# Tuning a helical minibinder against a phage head closure protein

The target is a phage head closure protein, and the sequence used here may be just one domain of it. The site is a patch of strands and neighbouring loops, where aromatic and aliphatic side chains lie alongside several arginines.

Target sequence: MAVRKRGAEMKELPEYTDGRFSLFRKWTDETQDYPMEYLVNQNMTIWYAEISVFDRVKYEMQQAGIEVTMKIRIPRYRQIDSKCVCIIDGVQHEVYNAAHIINKNGFPETELTLIRPERQIEVLENDKGRAECPFT

Starting minibinder, 90 residues: DKEIEKKQKELKEKMKKLIEKNKSKLSPKSQHDAFMALQIIEFLDEYSPKNVLKMLKLLKKKAGDDAKKLISNFIELFEKKFEEELKEEQ

Folding the sequences together gives this model.
Amino acid sequence: MAVRKRGAEMKELPEYTDGRFSLFRKWTDETQDYPMEYLVNQNMTIWYAEISVFDRVKYEMQQAGIEVTMKIRIPRYRQIDSKCVCIIDGVQHEVYNAAHIINKNGFPETELTLIRPERQIEVLENDKGRAECPFT
Amino acid sequence: DKEIEKKQKELKEKMKKLIEKNKSKLSPKSQHDAFMALQIIEFLDEYSPKNVLKMLKLLKKKAGDDAKKLISNFIELFEKKFEEELKEEQ
């Protein structure tokens, strides 16, 4: 059964004008005496629209020790998940959750809940991680 | 439909190659427009080829000048790849 069933009433595309991020993916190098975690550049810049985070949600996550920094929407991108980090103006935002939704106008989007990492994660320099990282 | 999935994958690979070839000439905004075109092709899992084509045409209208030609190429490739499906939906 074909799943393409939407008669889209799309008259306009979403606007992603609130900012942009560089996409990174966490990778753990286990070849050393202790695991070292790095950010591997995915060579993607994605513009986003910022959306509101309800005060109750922020409070509940804060009680669990999780600081929500922002919530954003981008064109649906199924490869982004909780192993990703968005860097915005040099600030690291971990992806806590990626929800793939369809907006009011029928345009598929990914909604990202971003959080503050517990510690800064080292960015892997070009050749070192690319030779051993599966995500280059 | 598996035929549509195959055409989608083939088209996506061609689009990725074109983006990579032109990446150094694209502003950050136009790189986003190219990314958005790629993601719109993925929407064939939700939408018909006719509706996806409509989304691509809307993207072209709003795209930056350096991306417009690239997106026009994507539209031409899409129209050729899905020619049969586009006729069936008329």

All structures and outcomes here are computed predictions, and none has been measured experimentally.

The starting binder engages mainly through helix 2. Its H32, F35, M36 and Q39 gather around target P75, while D45 and E46 pair with target arginines. In the following loop, binder Y47 reaches the backbone of target G106, and helix 3 covers target M10 and L13. Each variant is built on the current lead, the best design up to that point, and compared with it. Substitutions always refer to the binder.

## F43A

With F43A, the design ranks higher than the start. The phenylalanine, on helix 2, lies against target R76, F107 and P108, whereas the alanine touches target M10. Binder Y47 also gains contact with target E9 and M10, although E42 and D45 give up their polar links to target R76.

My reading is that removing the ring makes room for the target loop carrying M10 to settle against the binder. A bulky side chain can touch plenty of surface and still obstruct a better arrangement. F43A becomes the current lead.

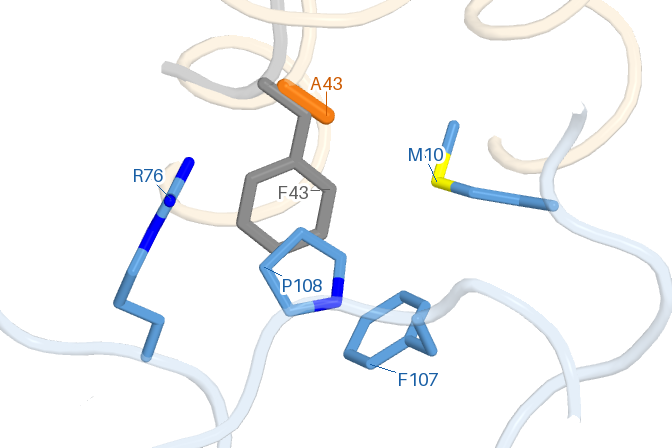
F43A near target M10, R76, F107 and P108, with the old side chain in gray, the new one in orange and target residues in blue. Each close-up shows one of several predicted models, with close polar atoms joined by dashes; the text follows the consensus of the predictions, so the two can differ.

## E42D/Y47F

This pair is predicted to bind far worse. Binder E42, on helix 2, only grazes target R76 and R78, and the shorter aspartate finds no stable partner. Binder Y47 lies along target A8, E9 and M10 and hydrogen-bonds to the G106 backbone, while phenylalanine trades all of that for contact with target R6. The missing hydroxyl is the likelier cause, but this variant cannot separate the two substitutions.

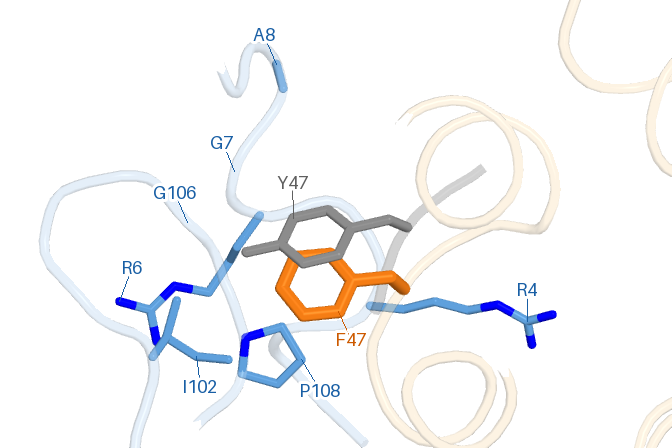
Y47F with the surrounding target residues, including R6, A8, G106 and P108.

## H32F

H32F ranks lower than the current lead. On helix 2, the histidine sits among target Y16, W47 and P75 and hydrogen-bonds to the W47 backbone. Phenylalanine keeps those neighbours and adds target I46, but its ring cannot form that bond. Binder P28 also loses target R20, and binder K23 its bond to the backbone of target N43. The extra nonpolar contact apparently fails to cover these losses here.

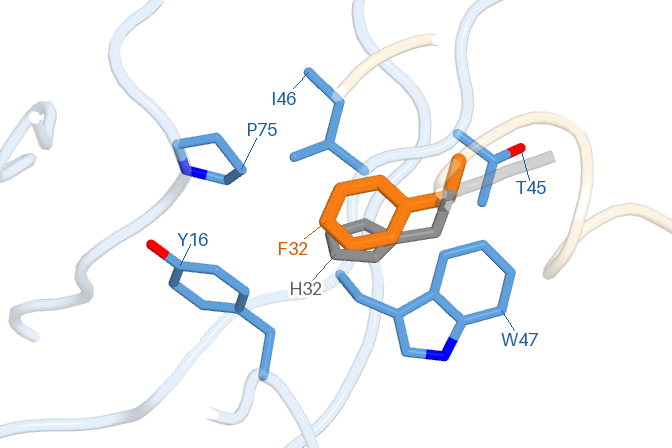
H32F beside target Y16, I46, W47 and P75.

## Q39G

The modelled interface deteriorates sharply with Q39G. The glutamine rests against target P75 and R76 from the middle of helix 2, while glycine merely brushes target R76 and P108. The binder shifts, and its E46 loses the salt bridge to target R78. Glycine both removes the side chain and tends to loosen a helix, and either effect could be responsible.

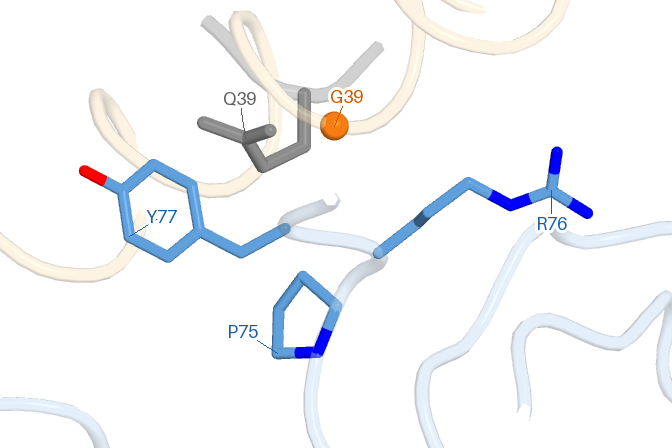
Q39G opposite target P75, R76 and Y77.

## K23N/M36F

Together, K23N and M36F are predicted to weaken binding greatly. On helix 1, the lysine hydrogen-bonds to the backbone of target N43, which the shorter asparagine hardly reaches. On helix 2, phenylalanine meets the same target residues as the methionine: L13, Y16, P75 and F107. Farther along, however, binder A43 loses target M10 and binder Y47 loses target A8. A rigid ring may seat the helix differently from a flexible methionine, though neither substitution is tested alone.

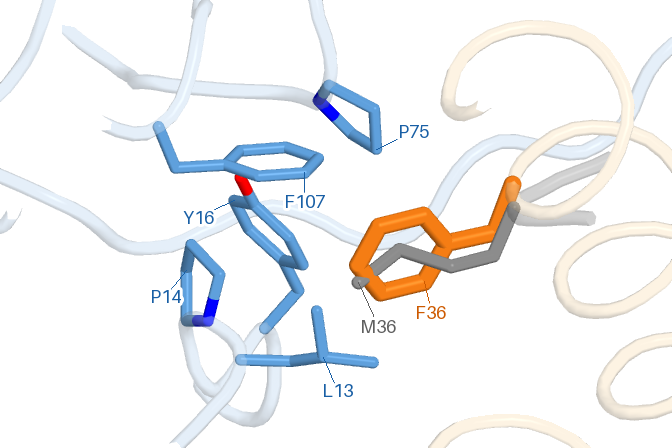
M36F among target L13, P14, Y16, P75 and F107.

## Y47L

Y47L ranks far lower. Leucine in this binder loop loses the tyrosine's hydrogen bond to target G106 and its contact with target A8, E9 and M10, leaving only glancing approaches to R4 and G106. Binder N51 also loses its bond to the backbone of target M10. This suggests that the tyrosine's reach and polar tip help hold this part of the target against the binder.

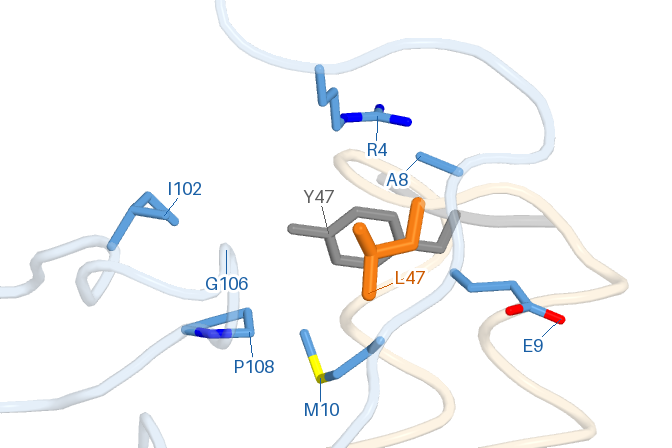
Y47L near target R4, A8, E9, M10 and G106.

## D45E

Lengthening the acid with D45E is predicted to be harmful. Either side chain at this helix 2 position forms a salt bridge with target R78, but with glutamate the neighbouring binder E46 loses its own bridge to that arginine. A new pairing of binder K54 with target E9 does not compensate. The shorter aspartate may be what lets both acids share the arginine.

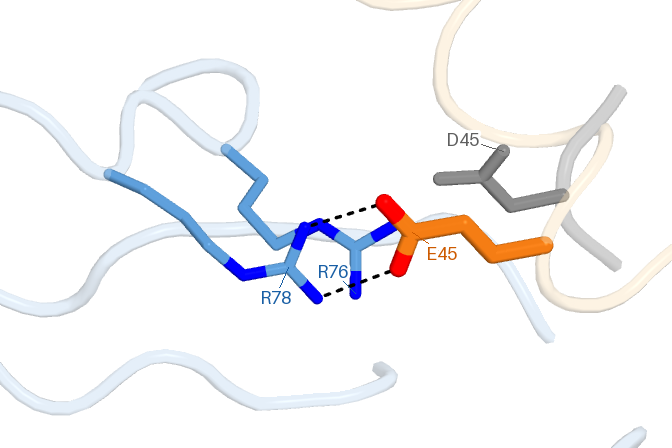
D45E next to target R76 and R78.

## H32W

With H32W, the design is predicted to bind much worse. Like phenylalanine, tryptophan touches target Y16, I46, W47 and P75 without making the histidine's backbone hydrogen bond. In addition, binder F35 loses contact with target I46. The larger ring plausibly crowds its neighbour one helical turn away.

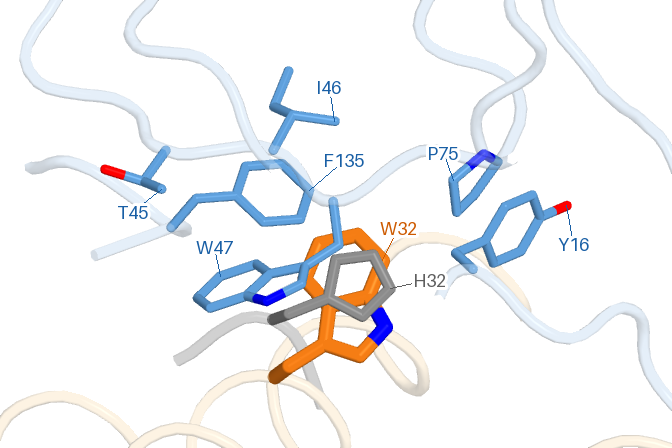
H32W with target Y16, I46, W47, P75 and F135.

## D45E/E46P

D45E/E46P is predicted to be very harmful. The original acids at the end of helix 2 engage target R76 and R78 between them. Those salt bridges vanish, the binder moves, and both new residues only skim the target around K5. Proline removes a charge and constrains the backbone, so it probably adds to the cost already seen for D45E alone.

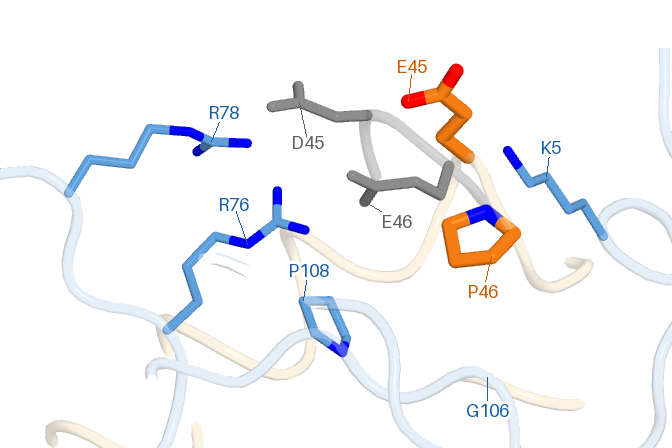
D45E/E46P near target K5, R76, R78, G106 and P108.

## E42D/N51V

This variant ranks far below the current lead. Binder N51, on helix 3, lies against target E9 and M10 and hydrogen-bonds to the M10 backbone. Valine has no polar side-chain group and makes no lasting contact, and binder D42 likewise loses the glutamate's faint contact with the target arginines. I suspect the lost asparagine bond, but E42D has now appeared in two unfavourable pairs and cannot be assumed harmless.

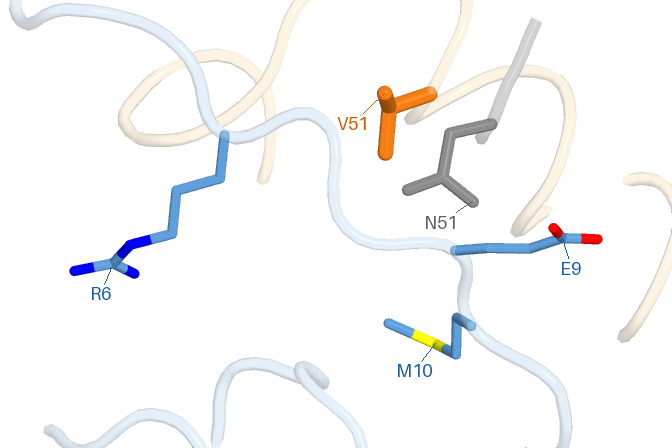
N51V facing target R6, E9 and M10.

## F35Y/L58K

The modelled interface deteriorates badly with F35Y/L58K. Binder F35, on helix 2, nestles among target M44, I46, P75 and Y77, whereas tyrosine holds no stable contact, perhaps because its hydroxyl is costly to bury there. Binder H32 also loses its bond to target W47. On helix 3, the new lysine exchanges the leucine's nonpolar contact with target L13 for a salt bridge to target E12. Both hydrophobic patches are disturbed at once, so the blame cannot be divided.

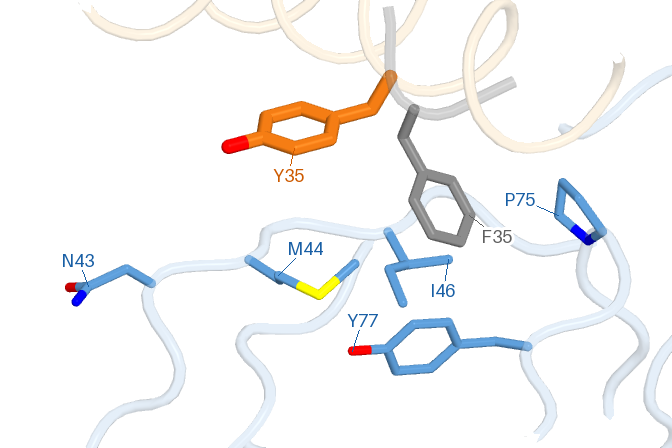
F35Y at the patch formed by target M44, I46, P75 and Y77.

## E46W/N51Y

E46W/N51Y ranks much lower. It replaces the acid that pairs with target R76 and R78, and the amide that bonds to target M10, with bulky aromatics. The binder can no longer be placed reliably, so there are no new contacts to interpret. Lost polar interactions and added bulk are both possible causes.

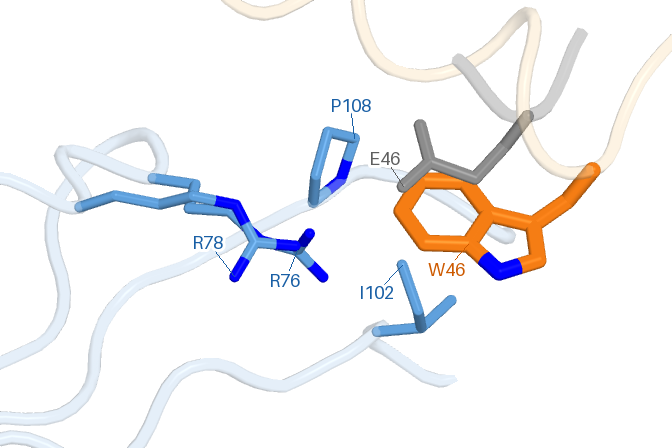
E46W shown with target R76, R78, I102 and P108.

## N51H/L58V

These helix 3 substitutions are predicted to weaken binding substantially. Histidine only brushes target A8, E9 and M10 and does not reproduce the asparagine's backbone hydrogen bond, and binder A43 loses target M10 as well. Valine still touches target L13, as the leucine does. The contacts point toward N51H, although the smaller valine could contribute.

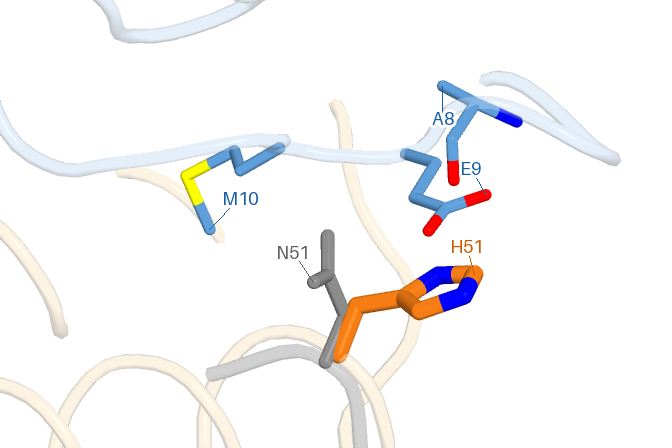
N51H alongside target A8, E9 and M10.

## P28E/H32F

The modelled interface improves with P28E/H32F. Early in helix 2, the proline simply rests against target R20. Glutamate forms a salt bridge with that arginine, hydrogen-bonds to target T45 and lies against target T45 and W47. Binder K29 now touches target W47 too. Binder F32 again adds target I46 at the price of the histidine's hydrogen bond.

Since H32F alone ranks lower on the same background, P28E is what turns the result around, probably by supplying a new polar anchor nearby. Whether phenylalanine beats histidine once the glutamate is present remains untested. Both substitutions join F43A in the current lead.

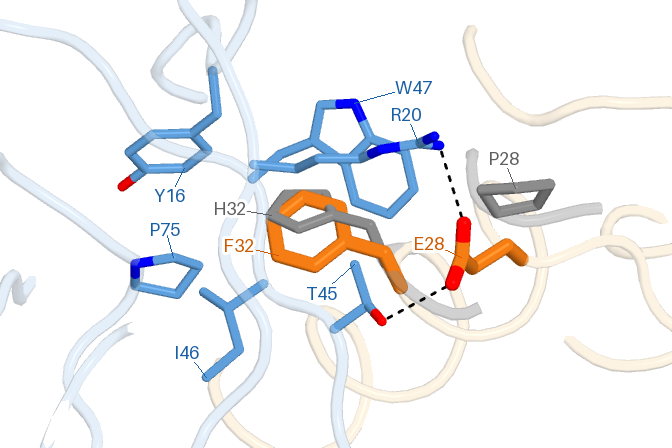
P28E/H32F with target Y16, R20, T45, I46, W47 and P75.

## F32L/E46K

Against the new lead, F32L/E46K is predicted to bind far worse. Leucine keeps target Y16, W47 and P75 but loses I46. Lysine forfeits the salt bridges to target R76 and R78 and scarcely reaches target I102. The binder shifts, and its E28 loses the bond to target T45. Repulsion between the lysine and the arginines is a natural explanation, though the loss of the aromatic ring may matter too.

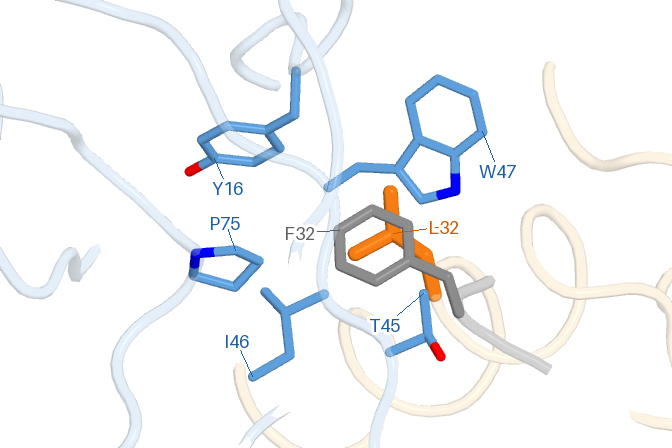
F32L beside target Y16, I46, W47 and P75.

## Y47F

On its own, Y47F ranks lower than the current lead. The phenylalanine makes no hydrogen bond to target G106 and leaves target A8, E9 and M10, lying instead against R6, I102 and P108. Binder A43 also loses target M10 and P108. Only the hydroxyl has been removed, which supports the idea that it fixes the ring where it can engage the target loop.

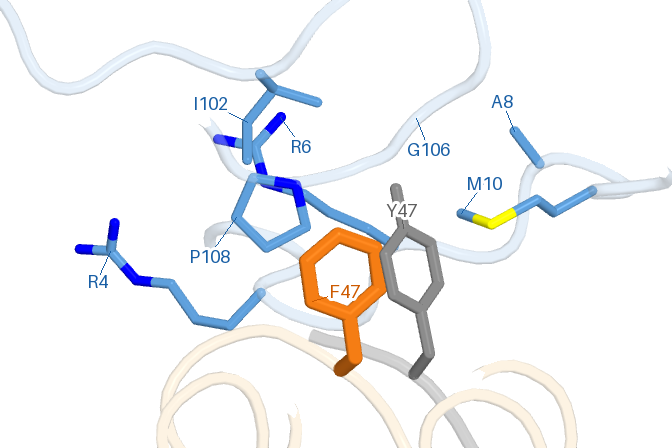
Y47F among target R6, A8, M10, I102, G106 and P108.

## The resulting design

The best design carries P28E/H32F/F43A. It ranks far higher than the start, and its interface is predicted with confidence.

Final sequence: DKEIEKKQKELKEKMKKLIEKNKSKLSEKSQFDAFMALQIIEALDEYSPKNVLKMLKLLKKKAGDDAKKLISNFIELFEKKFEEELKEEQ

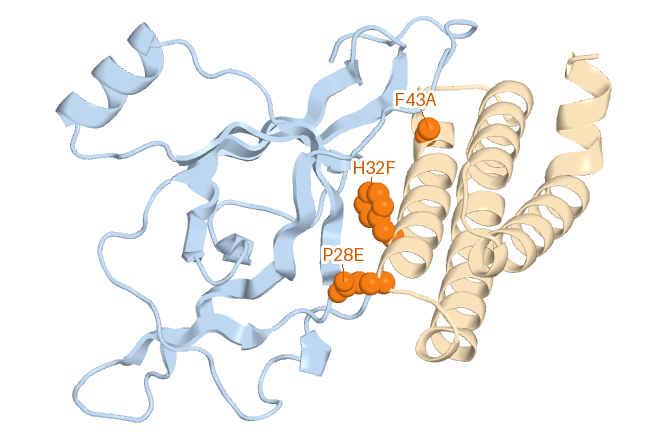
The whole final complex, with the target in pale blue, the binder in pale orange and the P28E/H32F/F43A side chains as orange spheres.

## What this target wants from a binder

The predictions favor a helix with a largely nonpolar face and acids at both ends. Binder F32, F35, M36 and Q39 surround target P75, with the rings also covering target I46 and its neighbours. At one end, glutamate at binder position 28 engages target R20 and T45. At the other, aspartate at 45 and glutamate at 46 meet target R78, with the glutamate also reaching R76.

They also favor a close fit to the target loop running from A8 to L13. On the binder, that means a small residue such as alanine at 43, tyrosine at 47 to bond to the backbone of target G106, and probably asparagine at 51 to bond to that of target M10. Nonpolar side chains at binder positions 55, 58 and 59 cover target L13.

The clearest things to avoid in the binder are glycine at 39, tryptophan at 32, the longer acid at 45, and leucine or phenylalanine at 47. Phenylalanine at 32 is also disfavored without the glutamate at 28. Replacing binder F35, M36, E46 or N51 looks unfavourable in the predictions as well, but that evidence comes only from paired substitutions and is less certain.